# Minibinder Design Against a Clostridium Flavodoxin-like Domain-Containing Protein, Mutation by Mutation

The target is a flavodoxin-like domain-containing protein from Clostridium.

Target sequence: MESASSIIYYYSRTKNTASVAQDLSDLLNCPMEEIIDWKKRKGFFSFLTNGYEAITGKETKIAPILNNPKHFNHIILGFPVWASNIPPAIRTFINKYKEDINSISLFCTQGGNGGEKTFSLIEEILNINPNFKIIINKRDVKALNYMGNLESFLINEKLSLG

Starting binder sequence: ESSIEKLMNAIVEEFDEDEDDEDDEDEEEKMEKGKEKLKKILEKNGENNPNFKENIKELIKIVKIGKESFDDERKEFFEELIEMLKEILKEN

In silico complex, binder last:
Amino acid sequence: MESASSIIYYYSRTKNTASVAQDLSDLLNCPMEEIIDWKKRKGFFSFLTNGYEAITGKETKIAPILNNPKHFNHIILGFPVWASNIPPAIRTFINKYKEDINSISLFCTQGGNGGEKTFSLIEEILNINPNFKIIINKRDVKALNYMGNLESFLINEKLSLG
Amino acid sequence: ESSIEKLMNAIVEEFDEDEDDEDDEDEEEKMEKGKEKLKKILEKNGENNPNFKENIKELIKIVKIGKESFDDERKEFFEELIEMLKEILKEN
């Protein structure tokens, strides 16, 4: 693996974040790995439990990570915003690999707000200034209207499409 | 463990057991059943609880944050839930 290598890690409860991650992986020609929360988190009222756990800083059990972050120069981390806070699976991942992450960029999917606060919380935990941060609204994912945000993200990461 | 954390744990226990029940059933029916379950939990939490009003205020904050974090498609449901919680707050 080249010393300038990147990898995308993402958590997705629905398919919004996964779709953005896939597009970014294709554009950058870099690997990606899903962070899998072993708690199902299904059900219409799951927003109450998901929101509570995010607000109170809960962690969760996640599947073993196959690609160790320490082997990559740059980590791109993607997630949905839950109650203006970090989803438990992401909190577990960053707490576990904090010392192995030297360079990071962030993207999130949100229903309308909360992305900036969530990024700030992650920055506080990692004590790293991300190269770039991008917020994508869920409606723009569904309408396939977010490519301009991704292009800006790619320019700032100095990662060419070619 | 704070009074709001105890309430949220009770909510988590009740709704986590129904987590797998998200099939293609009538979403409006699921919403009404869920509101009824939540109301019963809140009624129990309100018995001899000096923190009940504060718990309801905190729950309203959580629902408002959820409303802002999720799709507009569920906007009416979140507004109905907030109105239900506000009405409970007035009664107590």
């Amino acid at each position: 693996m080249e010393s300038a290598s990147s990898i995308i890690y993402y958590y997705s409860r629905t398919k919004n974040t996964a779709s953005v991650a896939q597009d970014l992986s294709d554009l950058l020609n870099c690997p990606m790995e899903e962070i899998i929360d072993w708690k199902k988190r299904k059900g219409f009222f799951s927003f109450l439990t998901n929101g509570y756990e995010a607000i109170t800083g809960k962690e969760t059990k996640i599947a073993p990570i196959l690609n160790n972050p320490k082997h990559f120069n740059h980590i791109i981390l993607g997630f949905p915003v839950w109650a203006s806070n970090i989803p438990p699976a992401i909190r577990t991942f960053i707490n576990k690999y904090k010392e192995d992450i030297n360079s990071i960029s962030l993207f999130c999917t949100q229903g309308g707000n909360g992305g900036e606060k969530t990024f700030s919380l992650i920055e506080e935990i990692l004590n790293i200034n991300p190269n770039f941060k991008i917020i994508i609204n869920k409606r723009d994912v569904k309408a396939l209207n977010y490519m301009g945000n991704l292009e800006s993200f790619l320019i700032n990461e100095k990662l060419s499409l070619g | 463990e704070s009074s709001i954390e105890k309430l949220m744990n009770a909510i988590v226990e009740e709704f986590d057991e129904d987590e797998d029940d998200e099939d293609d059933e009538d979403e409006e029916e699921k919403m009404e059943k869920g509101k009824e379950k939540l109301k019963k939990i809140l009624e129990k939490n309100g018995e001899n609880n000096p923190n009940f009003k504060e718990n309801i205020k905190e729950l309203i904050k959580i629902v408002k944050i959820g409303k802002e974090s999720f799709d507009d498609e569920r906007k009416e449901f979140f507004e109905e839930l907030i109105e239900m919680l506000k009405e409970i707050l007035k009664e107590n």

All structures and all changes in binding described here were computed; none was measured in an experiment.

## Step 1: N49D

The first mutation replaced Asn49, in the binder loop between helices 2 and 3, with aspartate. Compared with the starting design, the variant was predicted to bind more tightly, so Asp49 was carried forward and this design became the baseline.

The starting design had no reliably predicted placement on the target, so there were no earlier contacts to compare. In the new model, Asp49 itself made no lasting contact with the target. The mutation exchanged a neutral polar side chain for a negatively charged one, but the contacts do not show why that helped.

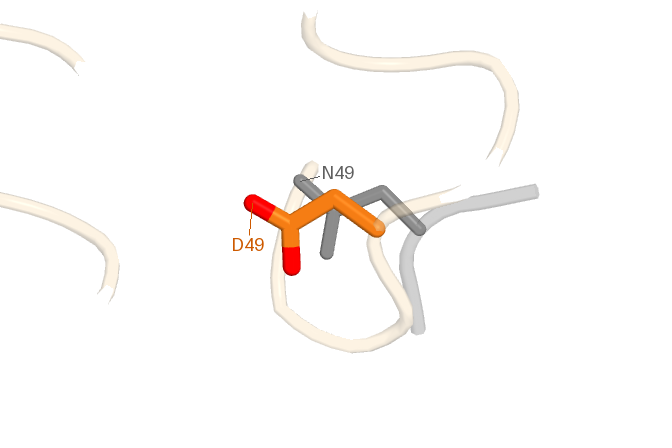
Close-up of N49D, with the old side chain in gray and the new one in orange; target residues are blue in these close-ups, but none is near enough to be drawn here. Dashes in these pictures mark polar contacts in a single prediction; a bond that most other predictions lack is treated as absent in the text.

## Step 2: D71W

Asp71 lies in the binder loop between helices 3 and 4, and here it became tryptophan. The mutation was predicted to be neutral, and the baseline stayed as it was.

Neither Asp71 nor Trp71 held a steady contact with the target. Elsewhere, the binder's Met8 lost its contact with the target's Leu48. Tryptophan offers a large aromatic surface, but that surface found no lasting partner here, which may be why it brought no gain.

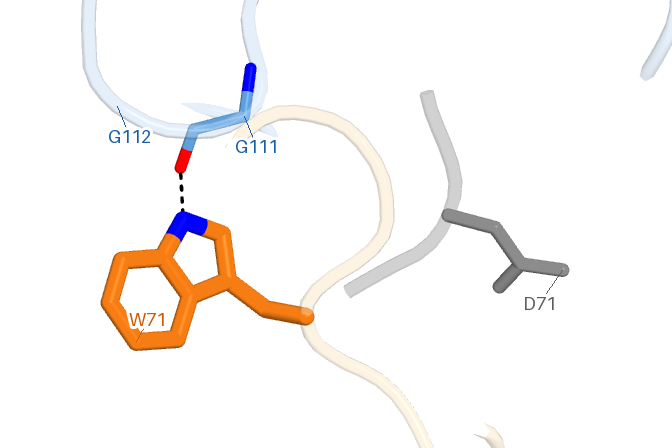
Close-up of D71W, with target residues Gly111 and Gly112.

## Step 3: M31Y

Met31, in helix 2 of the binder, was changed to tyrosine. The predicted effect was neutral, so the baseline kept its methionine.

Both side chains rested against the target's Phe44. A likely reason for the even result is that the flexible, hydrophobic methionine and the aromatic tyrosine can each make a favorable contact with a phenylalanine ring. The variant also gained a hydrogen bond between the binder's Glu5 and the target's Tyr52, without any predicted overall benefit.

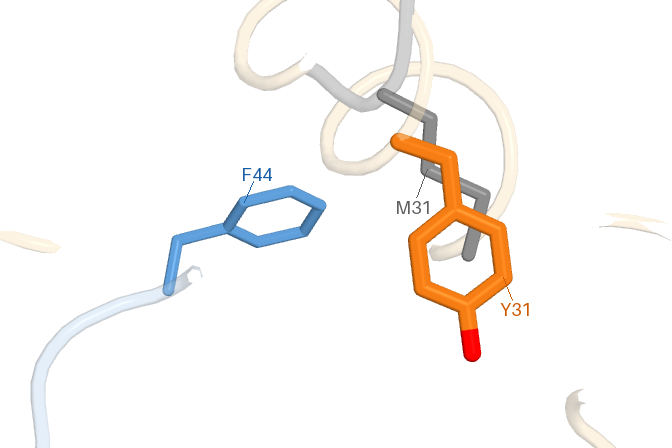
Close-up of M31Y, with target residue Phe44.

## Step 4: D72W/F78K

Two mutations in helix 4 of the binder were made together: Asp72 to tryptophan and Phe78 to lysine. Binding was predicted to be about as tight as the baseline's, and neither mutation was kept.

In the baseline, Asp72 sat against the target's Gly111 and Phe78 against its Phe47. Trp72 and Lys78 lost those contacts. In exchange, the binder's Asp71 formed a salt bridge with the target's Lys142. This new pairing of opposite charges may have offset the losses, though the separate effects of the two mutations cannot be told apart.

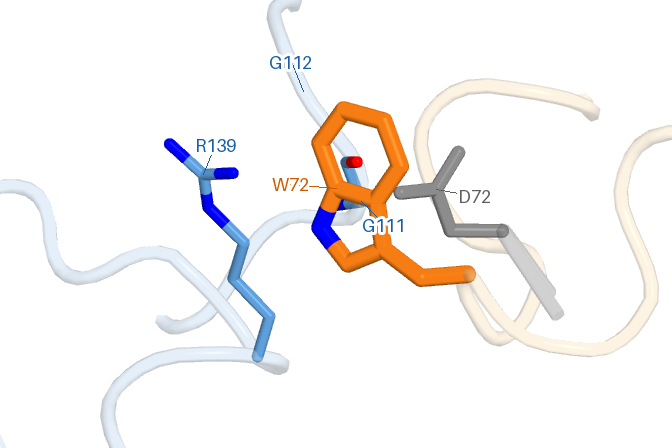
Close-up of D72W, with target residues Gly111, Gly112 and Arg139.

## Step 5: K30R

Lys30, in helix 2 of the binder, became arginine. The variant was predicted to bind about as tightly as the baseline, which therefore kept Lys30.

Lysine had rested against the target's Phe44, while arginine made only slight contact with it. Both side chains are long and positively charged, so the chemistry offered to this aromatic residue changed little. That similarity probably explains the neutral result.

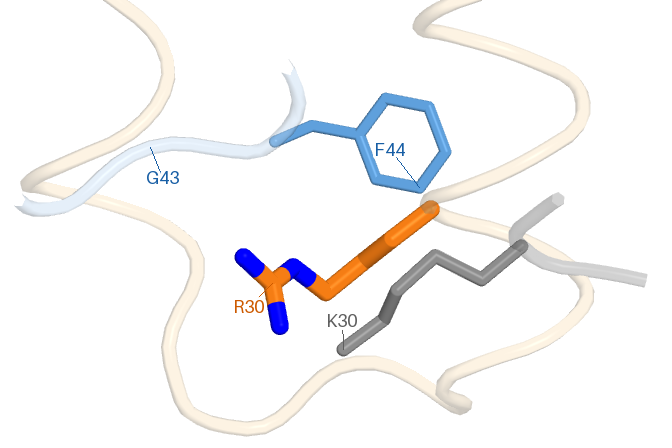
Close-up of K30R, with target residues Gly43 and Phe44.

## Step 6: I62M/F70Q

This step joined Ile62 to methionine, in helix 3 of the binder, with Phe70 to glutamine, in the loop that follows. The pair was predicted to weaken binding and was not carried forward.

In the baseline, Ile62 lay against the target's Leu48 and Tyr52. Phe70 contacted the target's Asn50, Gly51 and Trp82, and its backbone made a hydrogen bond to Lys138. The variant had no placement dependable enough to show what replaced these contacts. Glutamine is polar and lacks the aromatic ring of phenylalanine, which may have suited this surface poorly, but the loss cannot be assigned to either mutation.

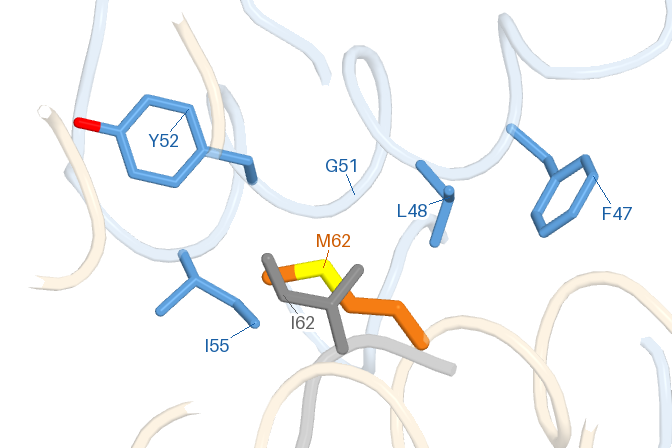
Close-up of I62M, with target residues Phe47, Leu48, Gly51, Tyr52 and Ile55.

## Step 7: I11W

Ile11, in helix 1 of the binder, was replaced by tryptophan. The predicted effect was negative, and the baseline retained isoleucine.

Ile11 had only lightly touched the target's Phe45 and Leu48. The model of the variant was too uncertain for its contacts to be read. Tryptophan is also hydrophobic but much larger, so one possible reason is that the space beside these residues does not easily accept its bulk.

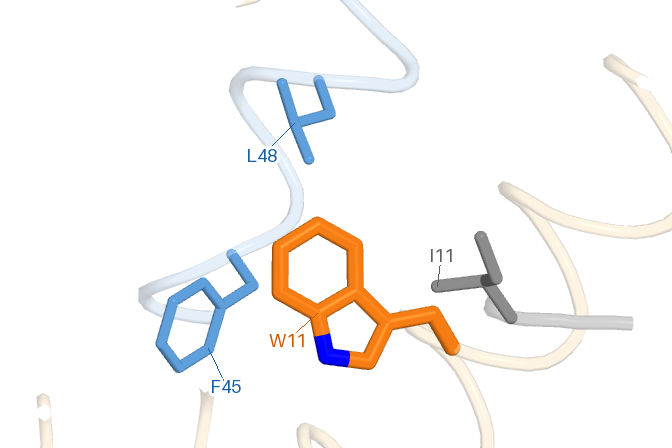
Close-up of I11W, with target residues Phe45 and Leu48.

## Step 8: S2T

Ser2, in the loop at the start of the binder, became threonine. The mutation was predicted to be neutral, and serine stayed in the baseline.

Before and after, residue 2 made only a slight contact with the target's Tyr52. Serine and threonine are both small and carry a hydroxyl group, so the mutation probably changed too little to matter at this edge of the interface.

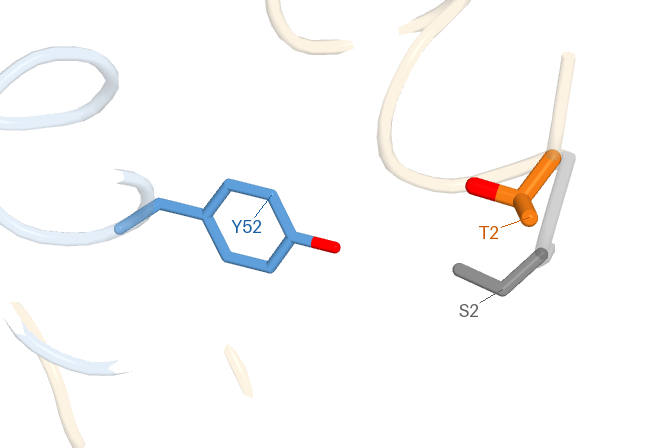
Close-up of S2T, with target residue Tyr52.

## Step 9: I11D/F70I/L81M

Three binder mutations were combined: Ile11 to aspartate in helix 1, Phe70 to isoleucine in the loop after helix 3, and Leu81 to methionine in helix 4. Together they were predicted to weaken binding greatly, and all three were left out of the baseline.

Ile11 had brushed the target's Phe45 and Leu48, and Leu81 had rested against its Phe45 and Phe47. Phe70 had contacted Asn50, Gly51 and Trp82, with a backbone hydrogen bond to Lys138. No trustworthy placement was predicted for the variant. Aspartate puts a negative charge where a hydrophobic side chain had faced hydrophobic target residues, a plausible contributor, but the combination does not isolate it.

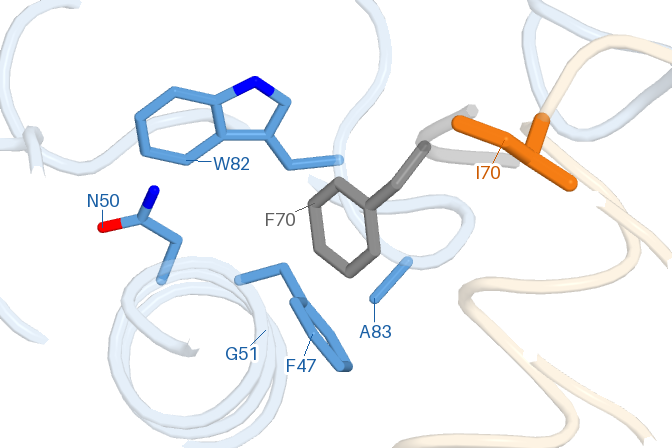
Close-up of F70I, with target residues Phe47, Asn50, Gly51, Trp82 and Ala83.

## Step 10: K30Y

Lys30, in helix 2 of the binder, was changed again, this time to tyrosine. The variant was predicted to bind more tightly than the baseline, and Tyr30 was carried forward.

Lys30 had rested against the target's Phe44. Tyr30 made lighter contacts, spread over Gly43, Phe44 and Phe45. Other binder residues gained contacts as well: Val63 with the target's Phe47, and both Phe70 and Phe78 with its Phe44. An aromatic side chain may suit this phenylalanine-rich area better than a positively charged one, which would also fit the lack of benefit from K30R.

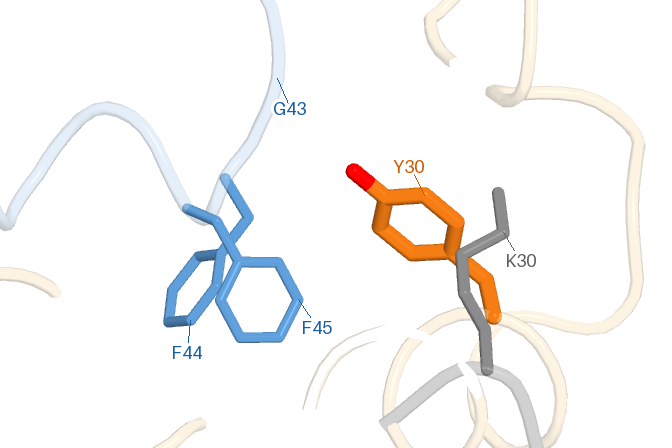
Close-up of K30Y, with target residues Gly43, Phe44 and Phe45.

## Step 11: I4F/D16E/F78L

The next three binder mutations were Ile4 to phenylalanine in helix 1, Asp16 to glutamate in the loop after it, and Phe78 to leucine in helix 4. The combination was predicted to be strongly deleterious, so the baseline did not change.

In the baseline, Ile4 sat against the target's Tyr52, Asp16 lightly touched Lys42, and Phe78 contacted both Phe44 and Phe47. The variant's placement was too uncertain to compare. D16E preserved the negative charge, whereas F78L removed an aromatic ring. Losing that ring may have contributed, but F78K had been part of a neutral pair earlier, so it is not a secure explanation by itself.

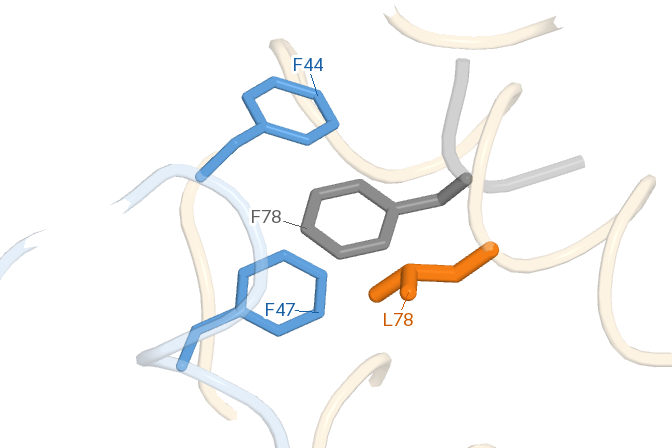
Close-up of F78L, with target residues Phe44 and Phe47.

## Step 12: I62V

Ile62, in helix 3 of the binder, was mutated alone to valine. This was predicted to weaken binding, and isoleucine remained in the baseline.

Val62 kept the contacts with the target's Leu48 and Tyr52 and added one with Gly51, so its own contacts do not explain the loss. Other parts of the binder rearranged. Tyr30, Leu38 and Leu59 gained contacts with the target's Phe44, Phe45 and Leu48, respectively, while Val63 lost Phe47, and Phe70 and Phe78 lost Phe44. Valine is slightly smaller than isoleucine and may fill the space less well.

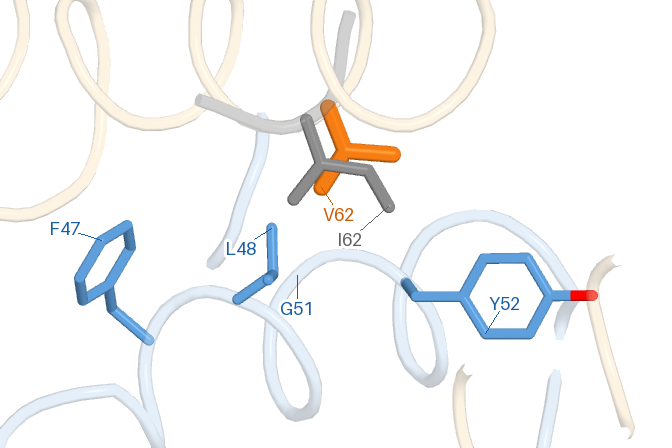
Close-up of I62V, with target residues Phe47, Leu48, Gly51 and Tyr52.

## Step 13: A10Y/D26E/G66I

Ala10 in helix 1 became tyrosine, Asp26 in the long loop before helix 2 became glutamate, and Gly66 in helix 3 became isoleucine. The three mutations together were predicted to strengthen binding, and all were carried into the new baseline.

Residues 10 and 26 had no steady contact with the target before or after. Gly66 had none either, but Ile66 reached the target's Phe47, Leu48 and Gly51. The binder also shifted on the target: Ile11 gained contact with Phe45, and Phe15 and Tyr30 with Phe44, while Val63 lost Phe47, and Phe70 and Arg74 lost Phe44. Isoleucine supplies a hydrophobic side chain that glycine lacks, which may have helped, although G66I was not tested alone.

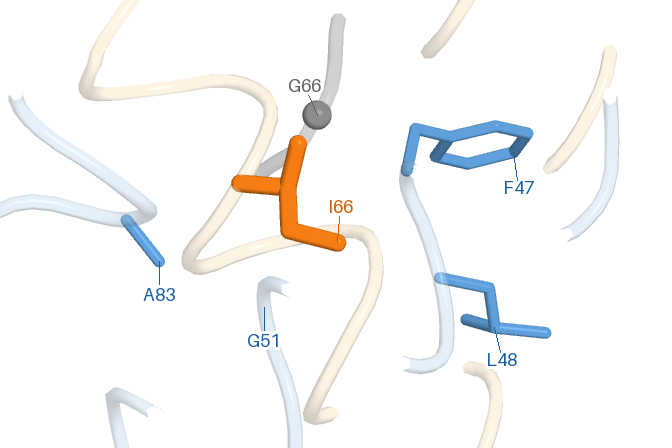
Close-up of G66I, with target residues Phe47, Leu48, Gly51 and Ala83.

## Step 14: M31R/I41Y/E68L

Met31 to arginine and Ile41 to tyrosine, both in helix 2 of the binder, were joined by Glu68 to leucine in helix 3. No clear change in binding was predicted, and the baseline was kept.

Arg31 still rested against the target's Phe44, as Met31 had. Tyr41 lost the contact that Ile41 had made with Phe45. Residue 68 kept its hydrogen bond to the target's Asn113, plausibly because the binder's backbone makes that bond, not the side chain that was changed. Elsewhere, Phe77 gained contact with the target's Phe47, while Met8 lost Leu48 and Phe15 lost Phe44.

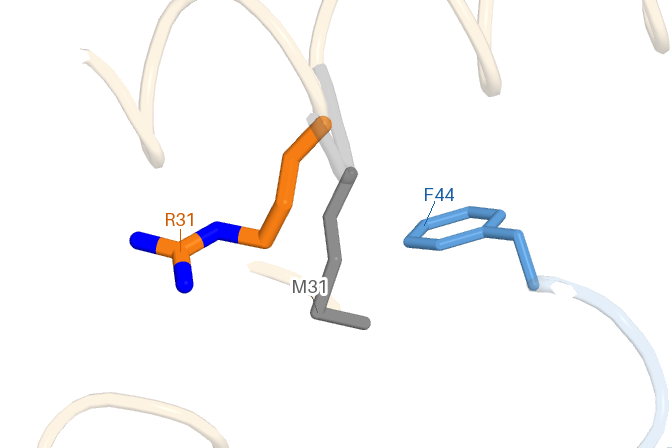
Close-up of M31R, with target residue Phe44.

## Step 15: M8L/E19M

Met8, in helix 1 of the binder, became leucine, and Glu19, in the loop that follows, became methionine. The pair was predicted to be beneficial, and both mutations entered the baseline.

Leu8 kept the same target neighbors as Met8: Leu48, Thr49 and Tyr52. Both side chains are hydrophobic, which fits the preserved contacts. Glu19 had lightly touched the target's Gly43, whereas Met19 had no lasting contact. The backbone of the binder's Phe70 gained a hydrogen bond to Asn113. These changes do not clearly account for the improvement or show which mutation produced it.

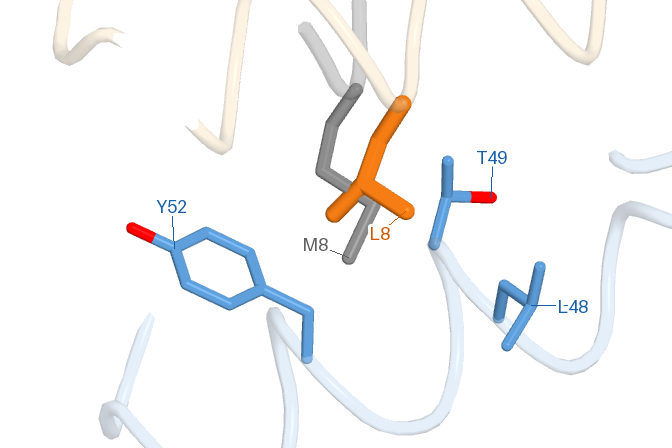
Close-up of M8L, with target residues Leu48, Thr49 and Tyr52.

## Step 16: L7F/D16N

Leu7 in helix 1 of the binder was changed to phenylalanine, together with Asp16 to asparagine in the following loop. The variant was predicted to bind more tightly than the baseline, and both mutations were carried forward.

Residue 7 had no steady contact with the target in either form. Asp16 had none, while Asn16 lightly touched the target's Lys42 and Gly43. The binder's Val12 also gained contact with Phe45, but Glu5 lost its hydrogen bond to Tyr52 and Leu81 its contact with Phe47. With gains and losses mixed and two mutations made at once, the contacts give no firm reason.

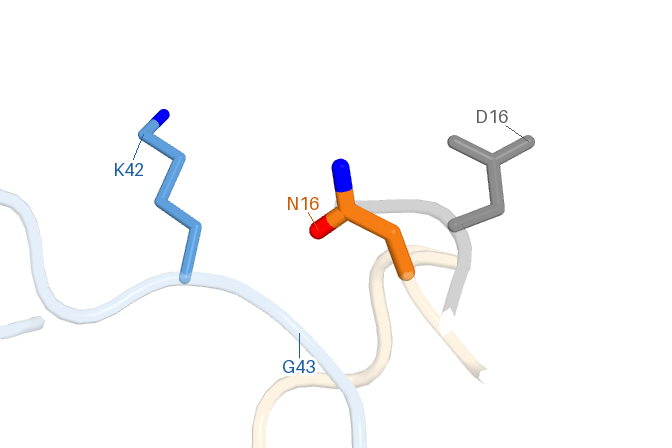
Close-up of D16N, with target residues Lys42 and Gly43.

## Step 17: E22D

Glu22, in the long loop between helices 1 and 2 of the binder, became aspartate. The predicted effect was neutral, and glutamate remained in the baseline.

Glu22 had made slight contacts with the target's Arg13 and Thr14, which Asp22 did not keep. Met19 of the binder also lost its contact with Phe44. Aspartate has the same negative charge as glutamate but is shorter, which may explain the lost contacts; these appear to have mattered little to the prediction.

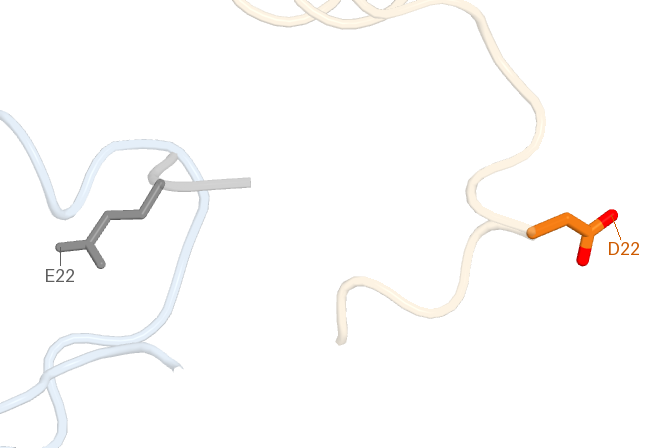
Close-up of E22D, with no target residue near enough to be drawn.

## The best design

The best design was the one reached with L7F/D16N. It also carries N49D, K30Y, A10Y/D26E/G66I and M8L/E19M, and it was predicted to bind far more tightly than the starting design.

Final binder sequence: ESSIEKFLNYIVEEFNEDMDDEDDEEEEEYMEKGKEKLKKILEKNGENDPNFKENIKELIKIVKIIKESFDDERKEFFEELIEMLKEILKEN

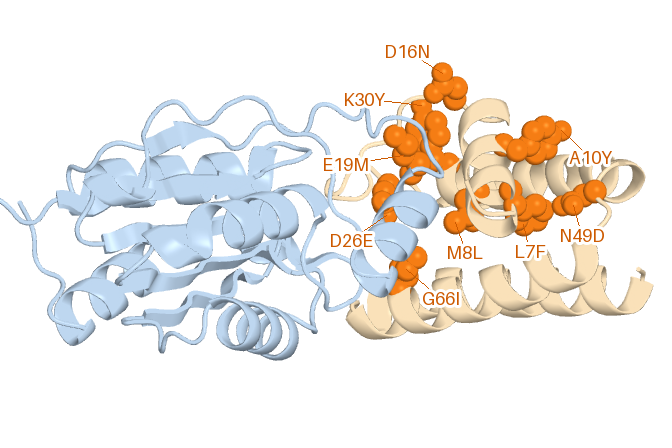
The whole final complex, with the target in pale blue, the binder in pale orange, and the side chains that differ from the start shown as orange spheres.

## What this target wants from a binder

The predictions favor a hydrophobic binder face against the target's Phe44, Phe45, Phe47, Leu48 and Tyr52. In the final model, Ile4, Leu8, Ile11 and Val12 of helix 1 supply part of it, with Phe15 just beyond. Met31 and Leu38 of helix 2, Leu59, Ile62 and Ile66 of helix 3, and Phe77 and Phe78 of helix 4 supply the rest.

Size matters as well as hydrophobicity. Isoleucine is favored at position 11 over the much larger tryptophan, and at position 62 over the slightly smaller valine; both comparisons were single mutations. Tyrosine is favored over lysine at position 30, where arginine brought no gain. Position 31 appears more tolerant, since tyrosine alone was neutral and arginine was neutral in a combination. Isoleucine at position 66 and leucine at position 8 look promising, but each arrived with other mutations.

The loop after helix 3 meets the target differently. Backbone hydrogen bonds from Ser69, Phe70 and Asp71 reach the target's Gly111, Gly112 and Asn113, so this stretch needs to keep its position as well as its side chains. Negative charges also pair with positive target residues: Glu5 with Lys58, Asp24 with Lys142, and Asp71 with Arg139. Even so, D71W was neutral in the first baseline, so the need for a charge at position 71 is unproven.

The clearest cautions are against tryptophan at position 11 and valine at position 62. Replacing Phe70 is also risky, since both combinations that did so were predicted to bind more weakly, though neither isolates its role. Phe78 is less certain still: its replacement was neutral in one combination and strongly deleterious in another.